# Fitting a Minibinder to a Fusobacterium Cyclic Nucleotide-Binding Protein

The target is a cyclic nucleotide-binding domain-containing protein from Fusobacterium, possibly represented here by just one domain. Its site is mostly helical, formed by a stretch near the C-terminus and a short segment from the middle of the chain.

Target sequence: MKEIITIDETLKKKIAVFGALTRDEITELLGYMERREYQAGEKIFLQNSSPENIYIVETGEVDFIYNGKKENYLLKKYTVGDCFGEIALLGIISNFGDCIAKDKISLLQLSKFSFHKLSKENNKLFTKLLFNITREICRYNYNLTNNFIEKLEKNIV

Starting design: GDDDLTLKLIKLALFLILFQELFQHSPFSIDDDKIKKAYKKYLKGLKDFIDFPDFDDDNDEIIKVLKKLLDAVVELLEAIKEFYKKNKKKKDQ

Predicted structure:
């Protein structure tokens, strides 16, 4: 039996990929998801493994680490409301690094199976979710590109 | 319809993912006017999409914004391709 997932208004506001969803739409979307707790140091997924879920941090922090031949690199930290795992899952590519629970955490997880099921059962809600995910990827690309252009123009002019 | 919009969103997301991976050969560290212009057009396309009102039933306007952004993507890729083609010729001569 699947537990009914609820989240409070503070968390809702931090989850960018839930943007502009109604209360009923969020409730339905959460019905496709599972909540899972991880202990400090537990690996959520491994470098080079196949993507299995899109994840949202409910509580705690997650470290994204690339394991190189000589040393490991902390590439990014995910905190409450952040979404991760979407890049490998949407890109149909292997996970680029390890995601490891920094402390005791709780994640909301949308499996690739449930992601597909949502697309078939409620395509409008699926498209809203995909739009929000794509917008967050656009924001990352905009900030990265804009910072480089600003740096270039200051150095050249 | 919704299926056409979904496909365009998936295509855009895939491009953005791949473009993040290619950023180490950053064209804006390259002093080329065509690439700089294409980057600014791409930036504007990204901002127009980011700033688009939250998704609702008006698919025609979002499809126009997506098409404009995807066209900017193509223009940027062509500018990068032309730049590397020119620099290969200079190196060979």
């Amino acid at each position: 039996m699947k537990e009914i997932i609820t989240i409070d208004e503070t968390l809702k506001k931090k989850i960018a990929v839930f943007g502009a969803l109604t209360r009923d739409e969020i409730t339905e979307l959460l019905g496709y998801m599972e909540r899972r707790e991880y202990q400090a140091g537990e690996k959520i997924f491994l470098q080079n493994s196949s993507p299995e879920n899109i994840y949202i941090v409910e509580t705690g922090e997650v470290d994204f680490i690339y394991n190189g031949k000589k040393e490991n690199y902390l590439l990014k930290k995910y905190t409450v409301g952040d979404c991760f795992g979407e890049i490998a899952l949407l890109g149909i590519i292997s996970n680029f690094g390890d995601c490891i629970a920094k402390d005791k955490i709780s994640l909301l997880q949308l499996s690739k199976f449930s992601f597909h099921k949502l697309s078939k059962e409620n395509n409008k809600l699926f498209t809203k979710l995909l739009f929000n995910i794509t917008r967050e990827i656009c924001r990352y690309n905009y900030n990265l590109t804009n910072n480089f252009i600003e740096k270039l123009e200051k150095n050249i002019v | 319809g919704d299926d056409d919009l979904t496909l365009k969103l998936i295509k855009l997301a895939l491009f953005l993912i791949l473009f993040q991976e290619l950023f180490q050969h950053s064209p804006f560290s390259i002093d080329d006017d065509k690439i700089k212009k294409a980057y600014k057009k791409y930036l504007k396309g990204l901002k127009d999409f980011i700033d688009f009102p939250d998704f609702d039933d008006d698919n025609d306007e979002i499809i126009k914004v997506l098409k404009k952004l995807l066209d900017a993507v193509v223009e940027l890729l062509e500018a990068i391709k032309e730049f590397y083609k020119k620099n290969k010729k200079k190196k060979d001569q």

The 93-residue binder meets the site mainly through its first two helices and the loop after helix 2. All structures and effects described here are computational predictions, not measurements. Each mutant is made from, and compared with, the best design so far, and mutations always refer to the binder.

## 1. L43R

L43R leaves predicted binding about the same. In helix 2, the leucine rests against target Y142, T145 and N146. Arginine hydrogen-bonds to these residues and reaches target I149, but the cost of taking its charged group out of water may offset the gain. Leucine stays.

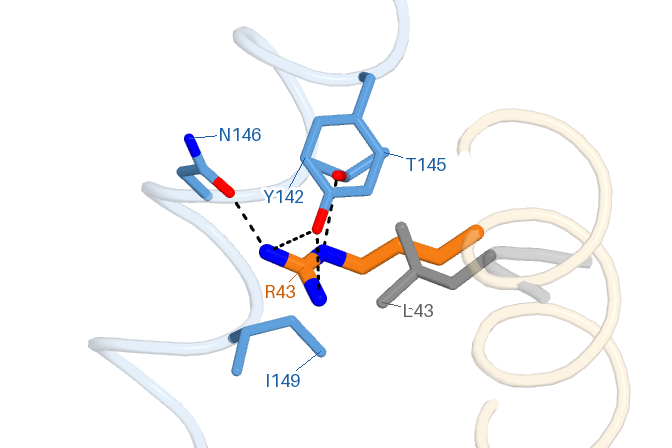
L43R beside target Y142, T145, N146 and I149, with the old side chain gray, the new one orange and target residues blue. Each close-up shows one of several predicted models, with close polar atoms joined by dashes; a bond that most other predictions lack is treated as absent in the text.

## 2. P53E

P53E makes no appreciable difference to predicted binding and is set aside. This loop proline only grazes target F131 and R135. Glutamate could in principle pair with the arginine, but it forms no lasting contact.

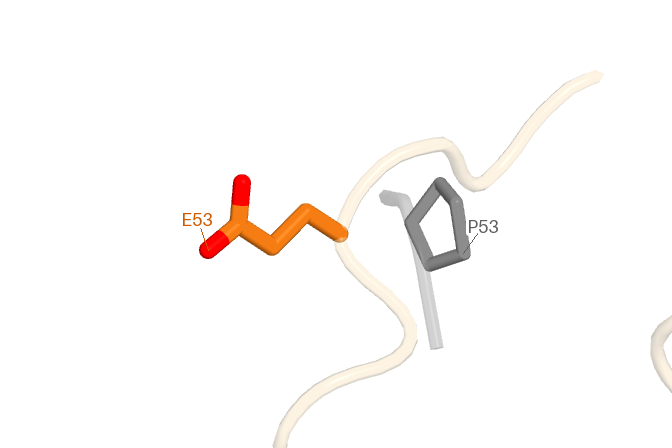
P53E, with no target residue near enough to be drawn.

## 3. F28Y

With F28Y, predicted affinity is essentially unchanged. The loop phenylalanine brushes target F148, and tyrosine lies against it more fully. The closer contact brings no clear benefit, so F28 remains.

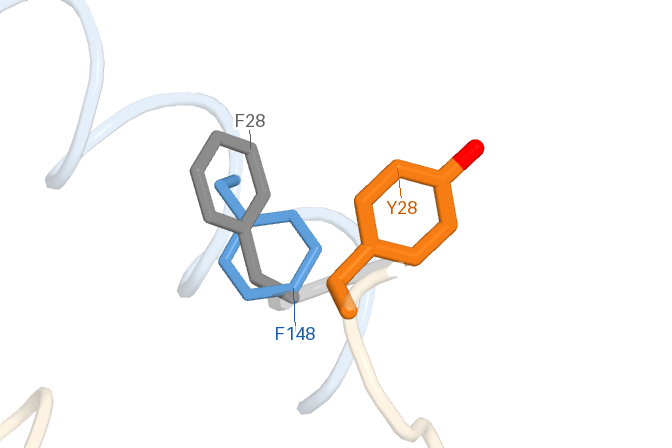
F28Y near target F148, with the old binder overlaid on the new pose.

## 4. L9H

The L9H mutant is a far poorer predicted binder and is discarded. In helix 1, L9 nestles among target L130, F131 and T134, a largely nonpolar patch. With histidine, the binder cannot be placed reliably. A flat, polar ring probably matches neither the shape nor the chemistry of this patch.

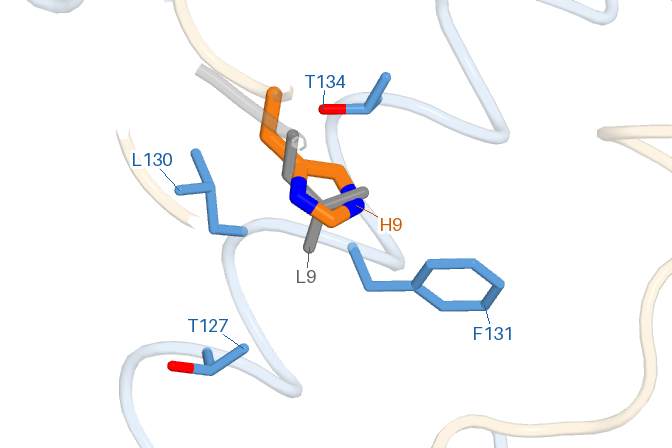
L9H with target T127, L130, F131 and T134.

## 5. A13L+K47M+I50Q+F52W

A13L+K47M+I50Q+F52W is predicted to bind much more weakly and is dropped. Beforehand, A13 in helix 1 skims target L90 and T134. In helix 2, K47 leans on target Y142, and I50 on C138, R139 and Y142. The loop backbone at F52 hydrogen-bonds to target R135.

The mutant has no dependable modelled pose. Glutamine may spoil the nonpolar contact at position 50, or the larger residues at 13 and 52 may crowd the interface, but their effects cannot be separated.

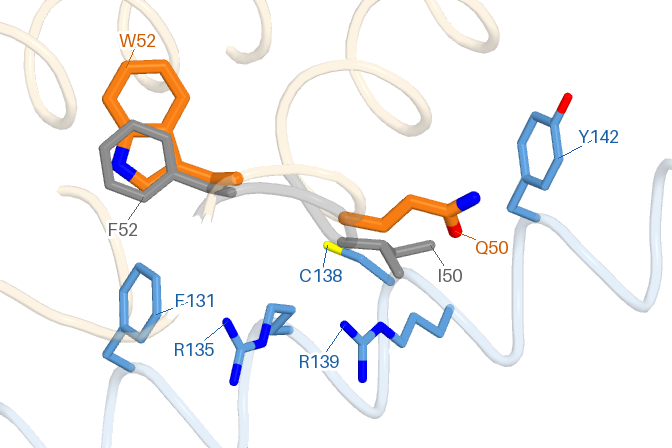
I50Q and F52W with target F131, R135, C138, R139 and Y142.

## 6. A13I+S26L+F52I+F55V

A13I+S26L+F52I+F55V is a better predicted binder and becomes the best design so far. Where alanine makes only glancing contact, I13 fits against target L90, L130, T134 and I137. In the loops, L26 gains a light touch on target F148, while I52 keeps the backbone bond to target R135 and adds contact with F131.

V55 gives up the phenylalanine's contacts with target T127, K128 and F131. Elsewhere, binder D57 loses its salt bridge to target K124, and binder Y39 reaches F148. Filling the hydrophobic space at position 13 plausibly helps, though no mutation is tested alone.

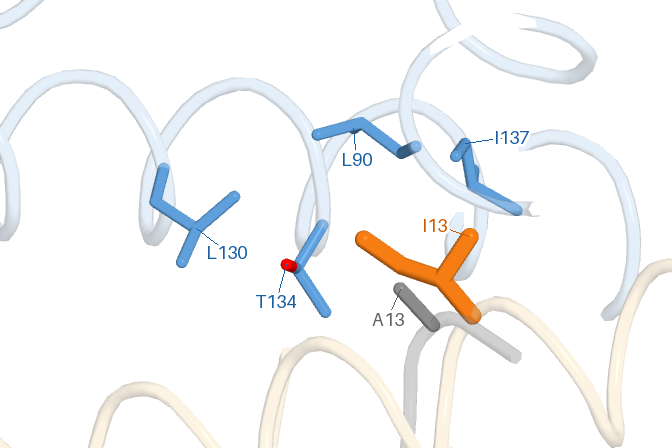
A13I with target L90, L130, T134 and I137.

## 7. L9V

Predicted binding is far weaker with L9V, so leucine is retained. Valine still meets target L130 but no longer reaches F131 or T134, and I62 in binder helix 3 also loses F131. Together with the histidine result, this suggests that the position needs leucine's reach and shape as well as its nonpolar character.

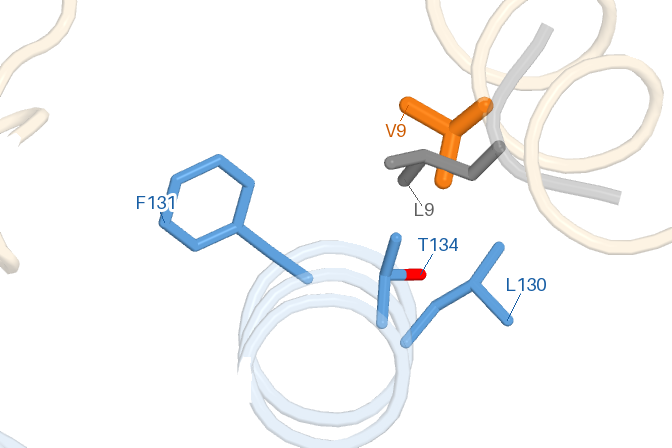
L9V with target L130, F131 and T134.

## 8. F23L

F23L is predicted to bind about as tightly as the best design so far and is not adopted. Either side chain at this helix 1 position lies against target L144 and F148, and binder I17 picks up target L90 in the mutant. An aromatic ring appears unnecessary here.

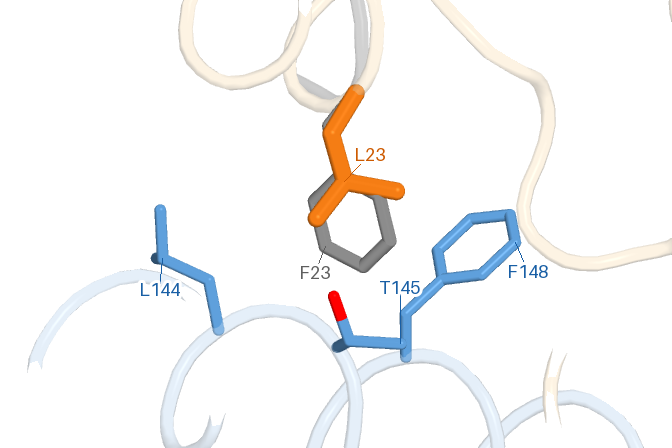
F23L with target L144, T145 and F148.

## 9. I10Y

I10Y has little effect on predicted affinity. In helix 1, isoleucine contacts target L130, and tyrosine extends that contact to target L90. There seems to be room for a ring but no reward for it, and I10 stays.

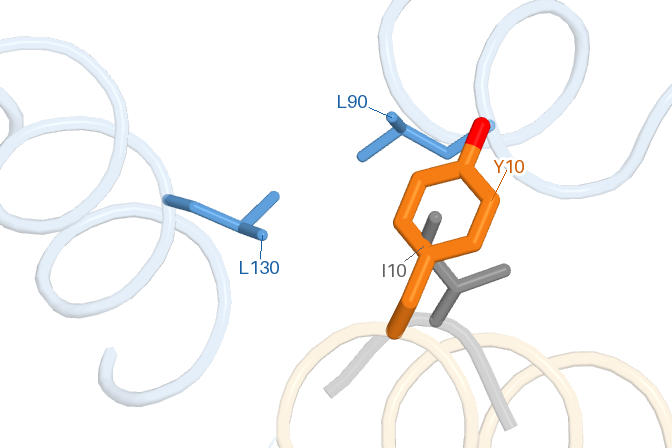
I10Y with target L90 and L130.

## 10. L9N+L26F+K36Q+L46D

L9N+L26F+K36Q+L46D gives a much poorer predicted binder, with no trustworthy pose, and is abandoned. Asparagine replaces the leucine that meets target L130, F131 and T134. In helix 2, aspartate puts a charge where L46 lies against target C138, N141 and Y142. L26 and K36 have little or no target contact to lose.

Given the earlier mutants at position 9, L9N could be enough to explain the result, although burying D46 may also be costly.

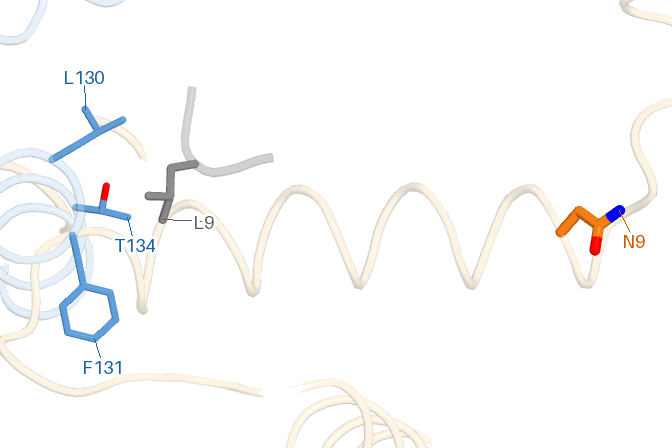
L9N with target L130, F131 and T134, the mutant overlaid on the earlier design's pose.

## 11. I13R+D31E+L43I+I52L

I13R+D31E+L43I+I52L is predicted to bind more weakly and is not kept. R13 retains target L90 but loses L130, T134 and I137. The other changes are milder: E31 in a loop just reaches target N155, I43 loses target N146, and L52 preserves the isoleucine's contacts. Binder V55 gains target F131.

A charged side chain in the hydrophobic space at position 13 is the likeliest cause, though this combination cannot prove it.

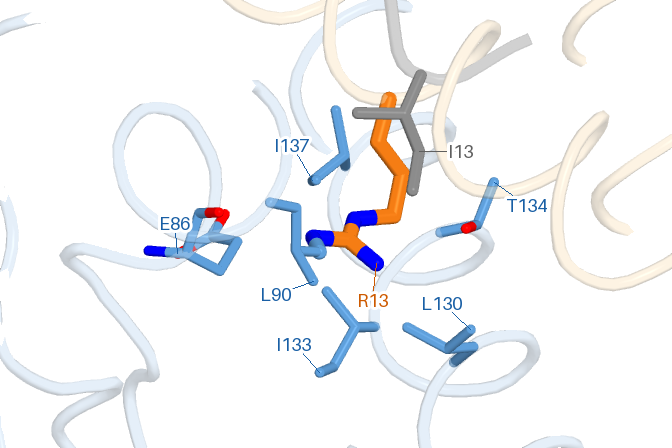
I13R with target E86, L90, L130, I133, T134 and I137.

## 12. Y42F

Predicted binding holds steady with Y42F. Both rings rest on target T145 from helix 2, although binder Y39 loses its own contact with that threonine. The hydroxyl seems to add little in this design, and tyrosine remains.

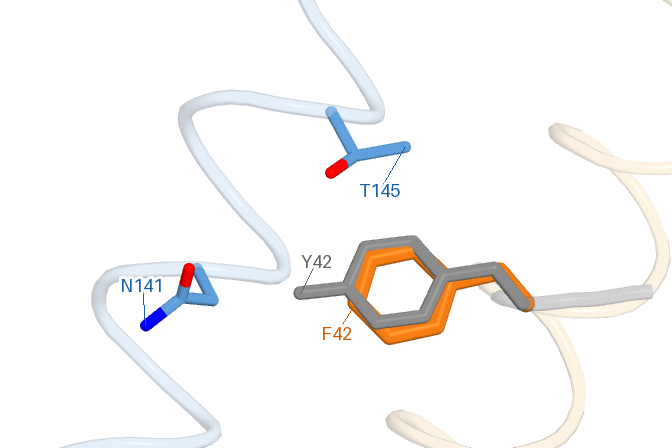
Y42F with target N141 and T145.

## 13. L14M+F23Y+L26D+D56K

L14M+F23Y+L26D+D56K is neither a better nor a poorer predicted binder and is left behind. In helix 1, M14 settles on target G91, which leucine only skims, and Y23 adds a hydrogen bond to target T145 while keeping L144 and F148. D26 loses the faint contact with F148.

In the loop after helix 2, K56 gives up the aspartate's salt bridges to target K124 and K128, but also removes a like-charge approach to target E25. These gains and losses may cancel, or each may be small.

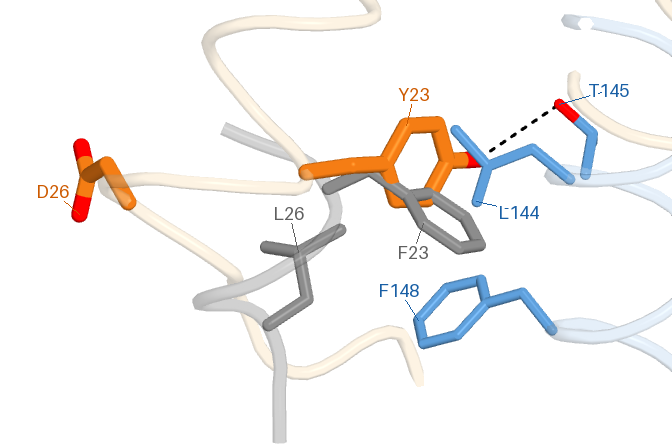
F23Y and L26D with target L144, T145 and F148.

## 14. D31G

D31G leaves predicted affinity much as it is. Neither residue holds a steady contact with the target, so losing this loop's charge and adding flexibility apparently matter little. D31 is retained.

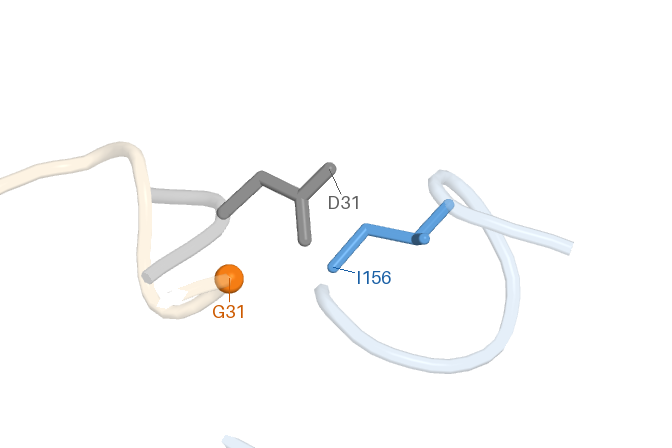
D31G near target I156.

## 15. Y39S

The Y39S mutant is predicted to bind more tightly and becomes the best design so far. In helix 2, tyrosine spans target T145, F148 and I149, whereas serine keeps only I149. Binder L16 also loses target N141. These lost contacts do not explain the improvement, though removing a bulky ring may let the helices sit together more comfortably.

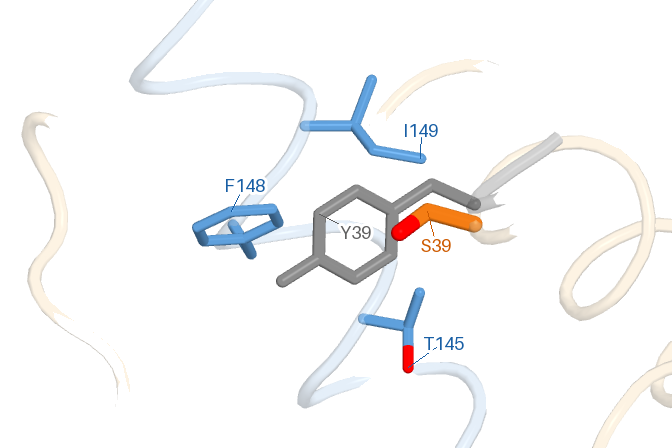
Y39S with target T145, F148 and I149.

## 16. F19M

F19M yields a better predicted binder and is carried forward. In helix 1, phenylalanine lightly touches target N141 and T145, and methionine grazes only N141. The visible gain is next door, where binder Q20 now meets target L144. The flexible methionine may give its neighbor room to settle.

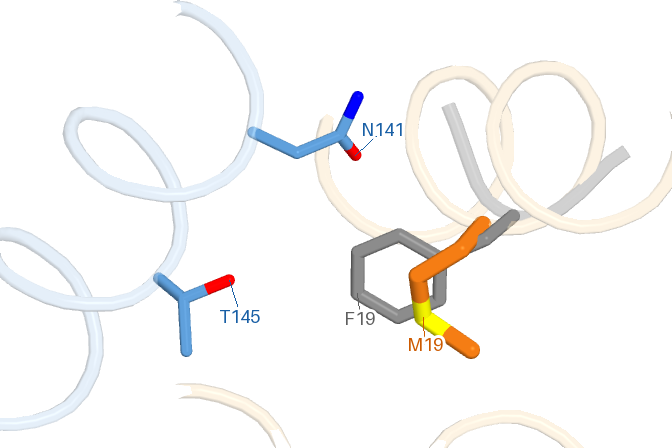
F19M with target N141 and T145.

## What the target wants from a binder

The best design overall carries A13I+F19M+S26L+Y39S+F52I+F55V. It is a far better predicted binder than the starting design, with a confidently modelled interface.

Final design: GDDDLTLKLIKLILFLILMQELFQHLPFSIDDDKIKKASKKYLKGLKDFIDIPDVDDDNDEIIKVLKKLLDAVVELLEAIKEFYKKNKKKKDQ

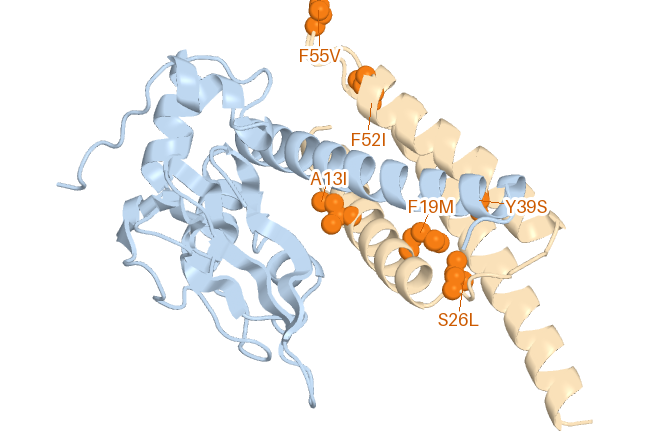
The final complex, with the target pale blue, the binder pale orange and side chains that differ from the start shown as orange spheres.

The predictions favor a well-fitted nonpolar face on binder helix 1. The clearest preference is for leucine at position 9, against target L130, F131 and T134. Isoleucine at position 13, against target L90, T134 and I137, also appears favorable, though it is tested only in combination.

On helix 2, binder L43, L46, F49 and I50 supply hydrophobic contact along the target helix from F131 to I149, with position 43 also tolerating arginine. Binder F23, L26, I30 and I35 gather around target F148. Polar links include binder K40 with target E153, and binder D54 and the I52 backbone with target R135, although their contributions are not tested individually.

Near target N141 to I149, the predictions favor less bulk than the starting aromatic rings, with methionine at binder position 19 and serine at 39. They argue against shorter or polar residues at position 9 and, less certainly, against charge at 13 and 46 or a polar residue at 50. Extra contacts at positions 10, 28 and 43 bring no clear predicted gain, which suggests that fit matters more than simply touching more of the target.